The surface that this binder covers is an exposed beta strand on the target, together with the helices and loops on either side. The target is MJ0582, an uncharacterized protein from Methanocaldococcus jannaschii, and the design is a 75-residue minibinder. All structures and binding outcomes here are computed predictions, not measurements.

Target sequence: MKVAIIACQKMVEMGCPGKEACVSCFKAINEKSGAFERYKDVELVAFTTCGGCPGRRFPMRVKLLKTAAGAEAIHIANCTFLQPECPYINFDEICKKLMEELEIPIVFGTHTLVKKGEVVCTCGDNKE

Starting binder: GKPLSKSERIIVNTVRNRYKKLARDARRILDSGRYPRRTLKDGTIIEVKPHDGDLILTLNMPKRRFIIIMDDPHQ

Structure prediction before any mutation:
Amino acid sequence: MKVAIIACQKMVEMGCPGKEACVSCFKAINEKSGAFERYKDVELVAFTTCGGCPGRRFPMRVKLLKTAAGAEAIHIANCTFLQPECPYINFDEICKKLMEELEIPIVFGTHTLVKKGEVVCTCGDNKE
Amino acid sequence: GKPLSKSERIIVNTVRNRYKKLARDARRILDSGRYPRRTLKDGTIIEVKPHDGDLILTLNMPKRRFIIIMDDPHQ
């Protein structure tokens, strides 16, 4: 499974992955752990951020992870959902539209799976 | 406990330490008037392409290709 990560630009600029937790996305790929346990194999093919608050570039960058990098699944990094959670992007709404357009899963979380309201690891897991 | 691979360490170091500097360096490569590519000491080939206000940075390492999308500092 070719996967890409999109993270919060503020957190990346402060030193993503920051302390030990900040390398956790790449360790989770290497270990096939956390949200990546759902795949038989995983390869990280791309990395980007939301483009900075208010995240106007987020939808375009998600599309580029598929079209330019060949991602088969896209993971939104946990730093996006830390307290305070990103107040600008309606992830439930925009990711639903993007998954329909791109026909690949968009998963909330990297080193841990994130459950957010009723949107949890939407479509594209083990074929249900 | 769980060490990163060589290519993962290159990717993490490229992204983590100097994300803003990386965008400026990528723009400089593009503006240099040369082919928009640079070869690193370890044989990694960096290519830079503008795309609609972003820069697409491609790392061509011996075993894998990796893409980083970042802001174009000229925006």

At the start, I67 and I69 in the binder's fourth strand make backbone hydrogen bonds with target V45 and F47, while its first helix lies against target F26 and F47. Each round changes binder residues in the template, meaning the best design so far.

Q: What follows from R to F at position 18 and D to N at position 71? R18, in the first helix, has no lasting target contact. D71 hydrogen-bonds to target Q9 and forms a salt bridge with target R61.

A: Predicted binding is slightly improved, and this becomes the template. N71 hydrogen-bonds to target R61 and the backbone of G51. F18 finds no steady partner, so the amide may be the contributor, though neither change is tested alone.

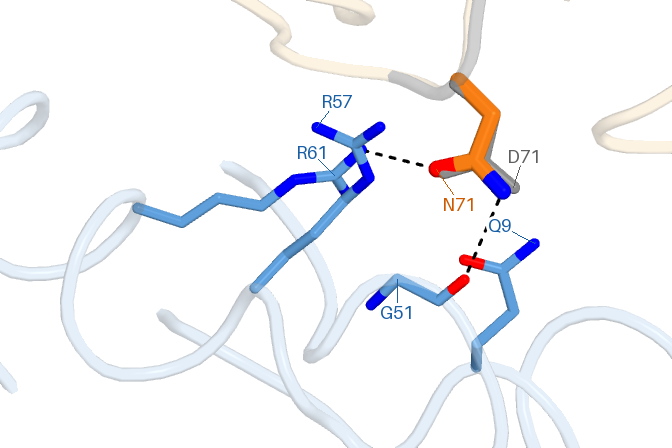
D to N at position 71, old side chain gray and new orange, with target Q9, G51, R57 and R61 in blue. Dashes in these pictures mark polar contacts in a single prediction; the discussion ignores those that don't recur across predictions.

Q: How about P to F at position 3, D to Y at position 54 and F to W at position 66? P3's backbone bonds to target N30, D54 pairs with target R57 and R61, and F66 lies along target L44 to F47.

A: The calculation strongly disfavors this, and the binder cannot be placed reliably. Lost charge pairing or added bulk could be responsible.

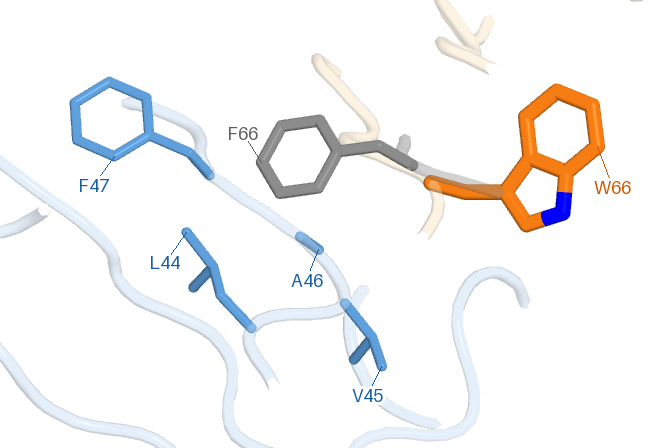
F to W at position 66, beside target L44, V45, A46 and F47.

Q: What comes of K to T at position 2 and H to V at position 51? K2, in the opening loop, hydrogen-bonds to target N30, and H51, in the second strand, rests on target L64.

A: Predicted binding is essentially unchanged, so the template stays. T2 keeps the backbone bond to target N30 and V51 still meets target L64, suggesting that neither job needs the original side chain.

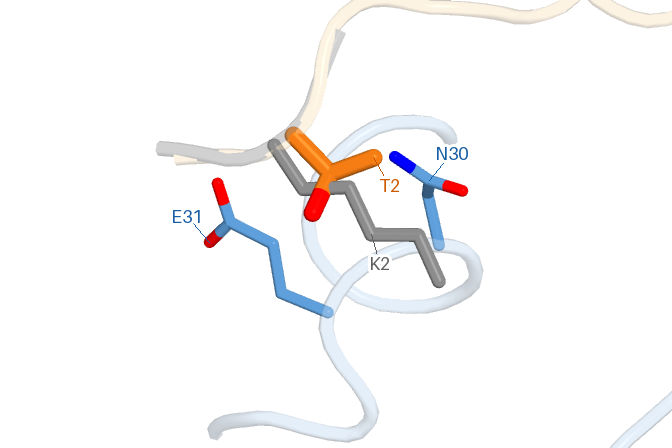
K to T at position 2, near target N30 and E31.

Q: Consider G to Q at position 53, F to L at position 66 and I to Q at position 69. G53 grazes target R57, F66 covers target L44 to F47, and I69 sits against target T48, R61 and L64. What happens?

A: The variant comes out behind in the prediction. L66 no longer reaches target F47. Q69 keeps the strand pairing and adds a hydrogen bond to target T48, which may not repay the lost nonpolar packing.

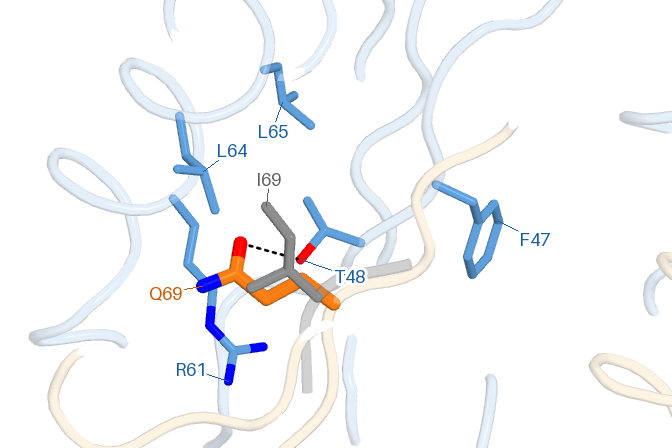
I to Q at position 69, among target F47, T48, R61 and L64.

Q: What about Y to L at position 19 and D to E at position 54? Y19, just past the first helix, touches target V12 and T49, while D54 holds target R57 and R61.

A: Predicted binding is sharply reduced, with no dependable placement of the binder. Glutamate keeps the charge, so side-chain length may matter, but losing the tyrosine could also be the cause.

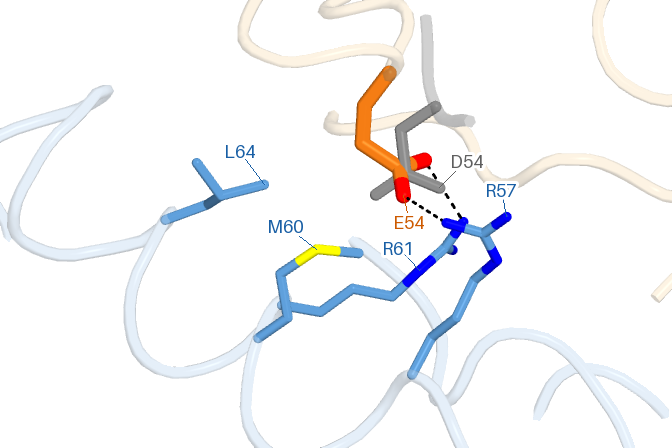
D to E at position 54, facing target R57, M60, R61 and L64.

Q: And Y to H at position 19 with T to I at position 39? Y19 leans on target V12 and T49, and T39, in the first strand, has no regular target partner.

A: The modelled interface improves, and both changes carry forward. H19 contacts target E13, and binder F18 now settles on target V12 and F47. The smaller residue plausibly makes room for its neighbor's ring.

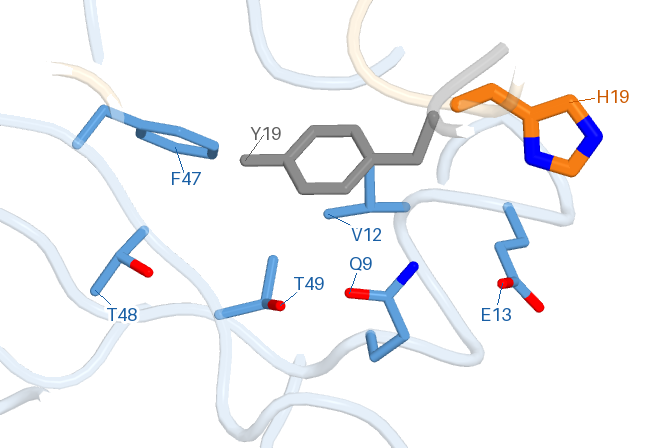
Y to H at position 19, with target V12, E13, F47 and T49.

Q: What results from F to R at position 18, H to Y at position 19 and N to D at position 71? F18 covers target V12, F47 and T49, H19 meets target E13, and N71 bonds to target G51 and R61.

A: This return to the starting residues is disfavored by the calculation. Y19 touches target T49 and D71 regains target Q9 and its salt bridge, but R18 holds nothing steadily. Losing the ring from a largely nonpolar patch is a likely cost.

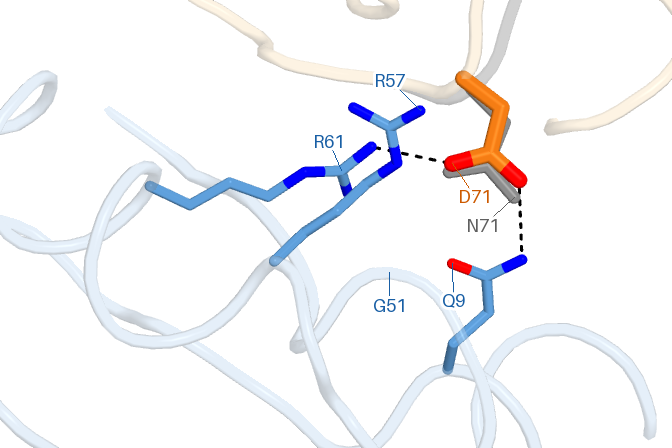
N to D at position 71, near target Q9, G51 and R61.

Q: Take K to L at position 2, D to I at position 52 and I to L at position 67. K2 contacts target N30, D52 meets target R57 and M60, and I67's side chain touches target A68 and A69. Which way does it go?

A: The prediction is about level, and the template is kept. L2 moves to target E31, while I52 and L67 preserve their backbone bonds, which probably explains the tolerance.

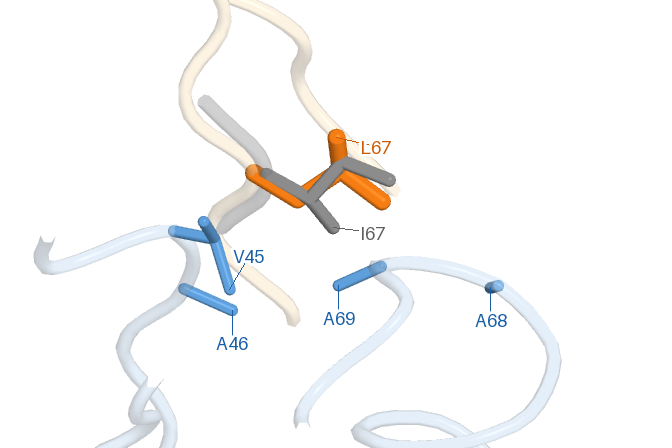
I to L at position 67, beside target V45, A46, A68 and A69.

Q: What follows K to R at position 2, F to Y at position 18 and H to A at position 19? K2 touches target N30, F18 lies on target V12, F47 and T49, and H19 rests against target E13.

A: This comes out far ahead in the prediction and becomes the template. Y18 stays on target F47 and T49 and adds a hydrogen bond to the latter, A19 fits against target V12 and E13, and R2 retains target N30. A polar-tipped ring with a small neighbor seems to suit this patch, though the credit cannot be divided.

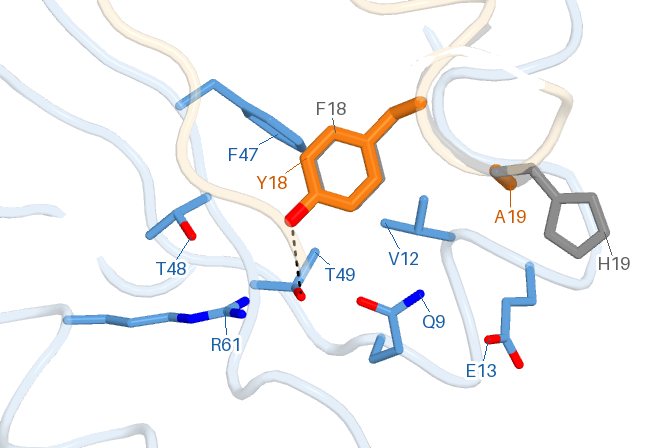
F to Y at position 18 and H to A at position 19, with target V12, E13, F47 and T49.

Q: How do R to K at position 16, K to P at position 20 and I to V at position 68 fare? R16 skims target P17, G18, E20 and V23, K20 has no stable contact, and I68 brushes target F47.

A: The calculation slightly favors them, and all three are kept. None makes a firm contact, but the binder shifts: K6 gains a salt bridge to target E13, I10 meets target V12, and contacts with target N30 are lost. The contacts do not reveal what drives the shift.

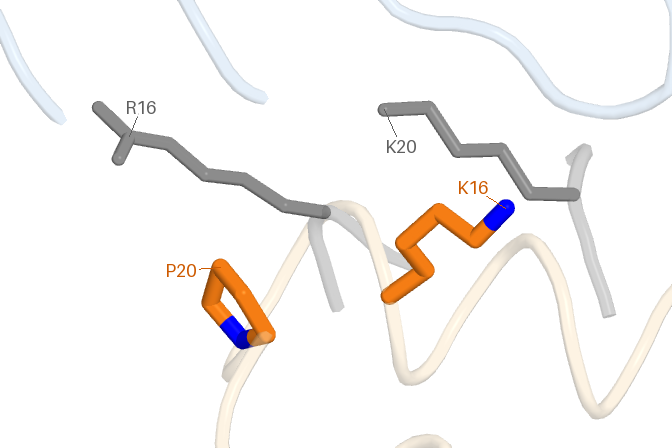
R to K at position 16 and K to P at position 20, with the old binder overlaid on the new pose and no target residue close enough to draw.

Q: What about K to Y at position 6, D to E at position 52 and D to Y at position 54? K6 pairs with target E13, D52 lightly touches target R57, and D54 bridges target R57 and R61.

A: The modelled interface deteriorates greatly. Y6 bonds to the target backbone from V12 to G15, Y54 lies on target R61 and L64, and E52 has no steady partner. These contacts apparently cannot replace the salt bridges.

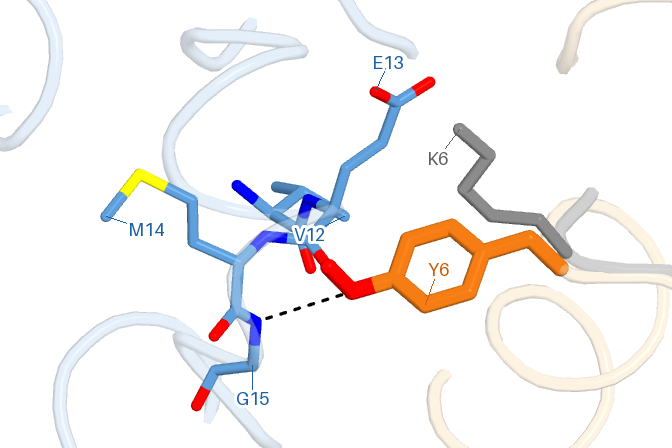
K to Y at position 6, beside target V12, E13, M14 and G15.

Q: Where do T to S at position 14, G to W at position 53 and R to K at position 64 lead? T14 sits on target F47, while G53 and R64 only graze target R57 and E43, respectively.

A: They come out far behind in the prediction, leaving no trustworthy pose to inspect. One possibility is that tryptophan distorts the loop leading into binder D54.

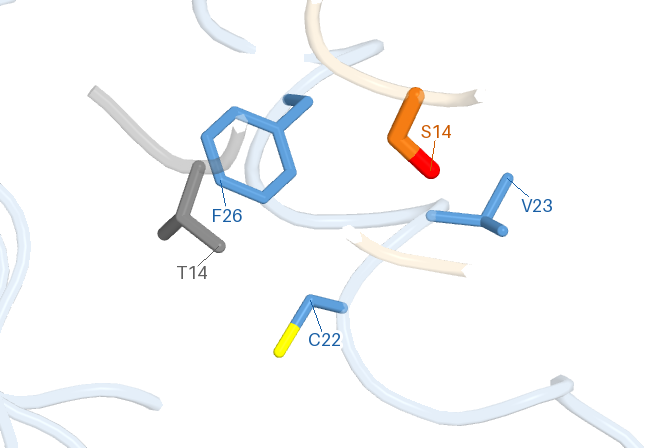
T to S at position 14, the old binder overlaid on the new pose, with target C22, V23 and F26.

Q: What happens with F to L at position 66 and N to D at position 71? F66 spans target L44 to F47, and N71 bonds to target G51 and R61.

A: Predicted binding is greatly reduced. L66 loses target F47, D71 trades target G51 for Q9, and the binder shifts, breaking K6's salt bridge. Leucine may be too small to hold this arrangement, although aspartate could share the blame.

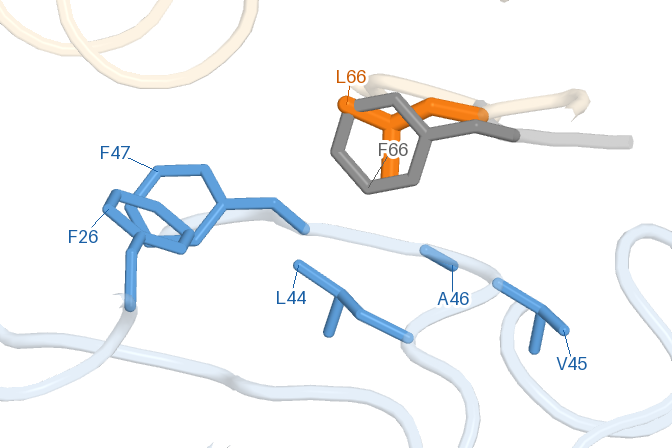
F to L at position 66, with target F26 and L44 to F47.

Q: And Y to R at position 18, D to W at position 54 and F to Y at position 66? Y18 now rests on target F26 and L44, D54 pairs with target R57 and R61, and F66 lines the target strand.

A: These are heavily disfavored by the calculation. R18 gains a salt bridge to target E43, Y66 keeps the old ring's contacts, and W54 lies on target M60, R61 and L64. Leaving the target arginines without their aspartate is a plausible cost.

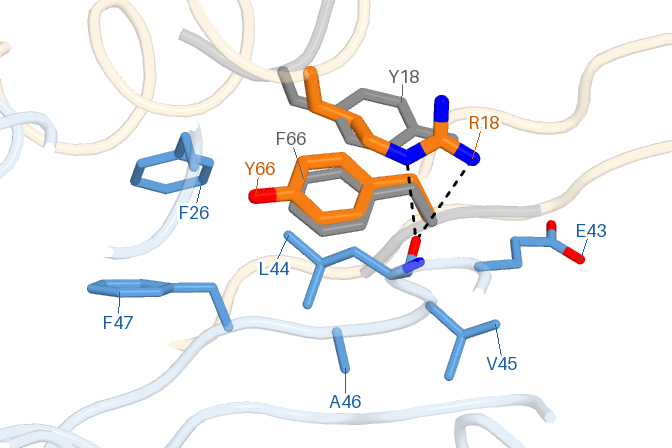
F to Y at position 66 and Y to R at position 18, near target F26, E43, L44 and F47.

Q: What comes of K to R at position 6 and N to E at position 71? K6 pairs with target E13, and N71 hydrogen-bonds to target G51 and R61.

A: Predicted binding is roughly unchanged, and the template stands. R6 preserves the salt bridge, while E71 only brushes target R61. The asparagine's bonds therefore seem dispensable here, perhaps offset by new packing on target G18 and L64.

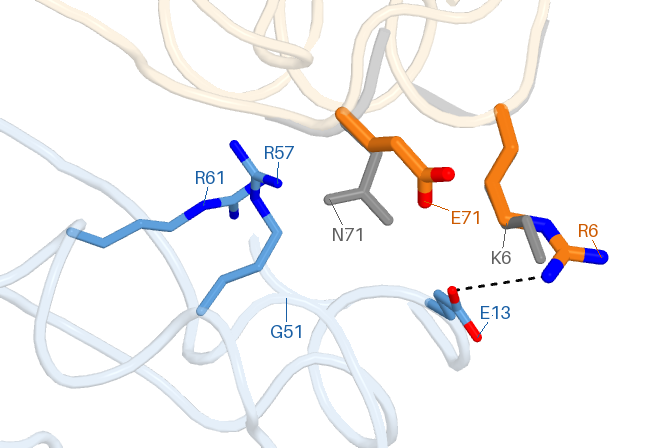
N to E at position 71 and K to R at position 6, with target E13, G51, R57 and R61.

Q: How about F to L at position 66, V to I at position 68 and N to D at position 71? F66 covers target L44 to F47, V68 skims target F47, and N71 holds target G51 and R61.

A: The modelled interface deteriorates sharply. D71 pairs with target R61, but L66 again misses target F47 and the binder shifts. I68 makes only glancing contact and apparently cannot compensate.

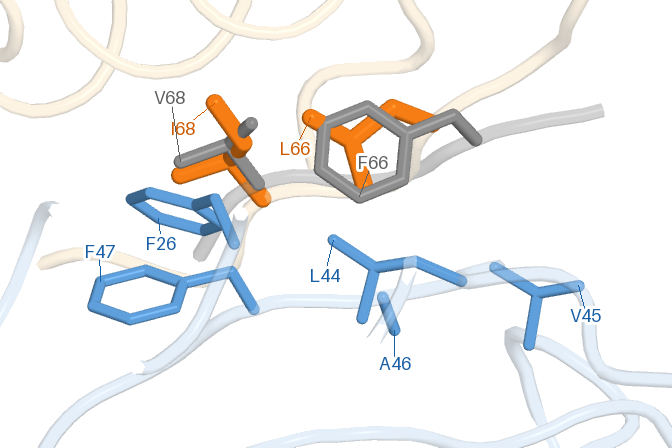
F to L at position 66 and V to I at position 68, beside target F26 and L44 to F47.

Q: What results from I to F at position 10, N to L at position 17 and N to Q at position 71? I10 touches target V12, N17 meets target F26, and N71 bonds to target G51 and R61.

A: The prediction puts this far behind. The binder moves, F10 and L17 lack stable contacts, and Q71 loses the hydrogen bonds. The new helix side chains may fit the template's pose poorly.

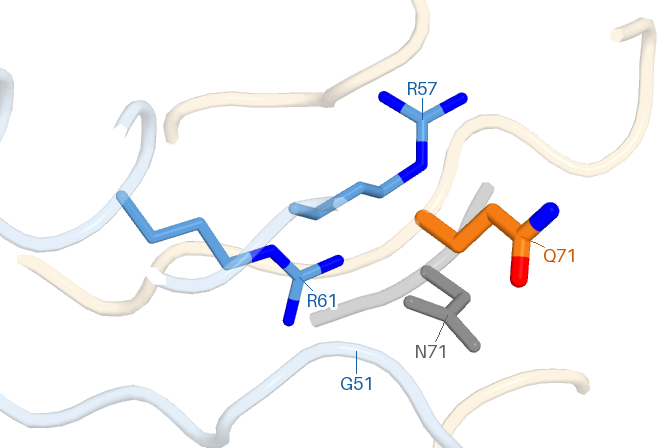
N to Q at position 71, near target G51, R57 and R61.

Q: Consider T to V at position 14, R to W at position 65 and I to D at position 69. T14 touches target F47, R65 bonds to the backbone of target A68, and I69 pairs with the target strand while resting on R61 and L64. What follows?

A: Predicted binding is much reduced, and no reliable complex emerges. Burying a charge beside target L64 could disrupt the strand pairing, though the other changes may contribute.

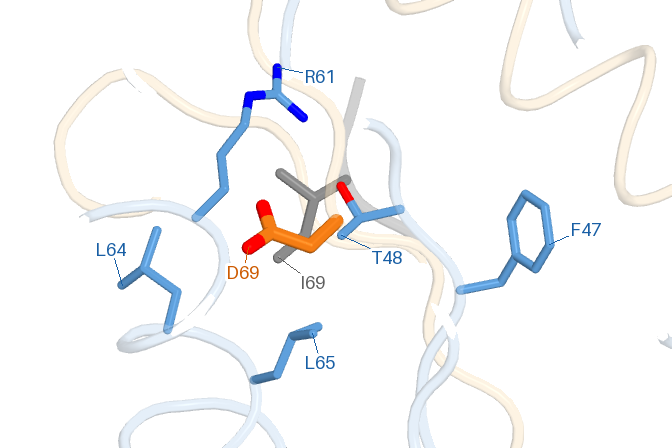
I to D at position 69, among target F47, T48, R61, L64 and L65.

The best design is the template from round ten, far ahead of the start in the prediction. It carries R2, K16, Y18, A19, P20, I39, V68 and N71.

Final binder: GRPLSKSERIIVNTVKNYAPKLARDARRILDSGRYPRRILKDGTIIEVKPHDGDLILTLNMPKRRFIVIMNDPHQ

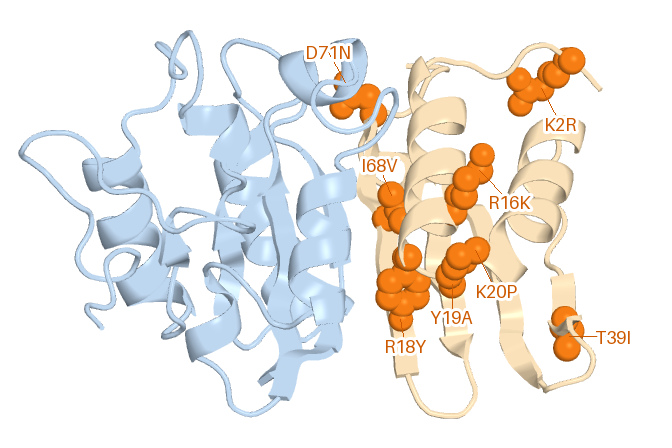
The final complex, target pale blue and binder pale orange, with side chains that differ from the start as orange spheres.

The predictions favor a binder that pairs with the target's exposed strand through positions 67 and 69, with nonpolar side chains at both and phenylalanine at 66 reaching target F47. They favor aspartate at 54 facing target R57 and R61, and a positive residue at 6 facing target E13. Along the first helix, the favored arrangement has I10, T14 and N17 against the target, an aromatic residue at 18 and a small neighbor at 19. Asparagine suits 71, although a variant with glutamate holds level.

The changes to avoid are replacing D54, shrinking F66 to leucine and putting a polar or charged residue at 69. Every variant with one of these comes out behind in the prediction, though each also carries other changes, so the individual preferences remain inferences.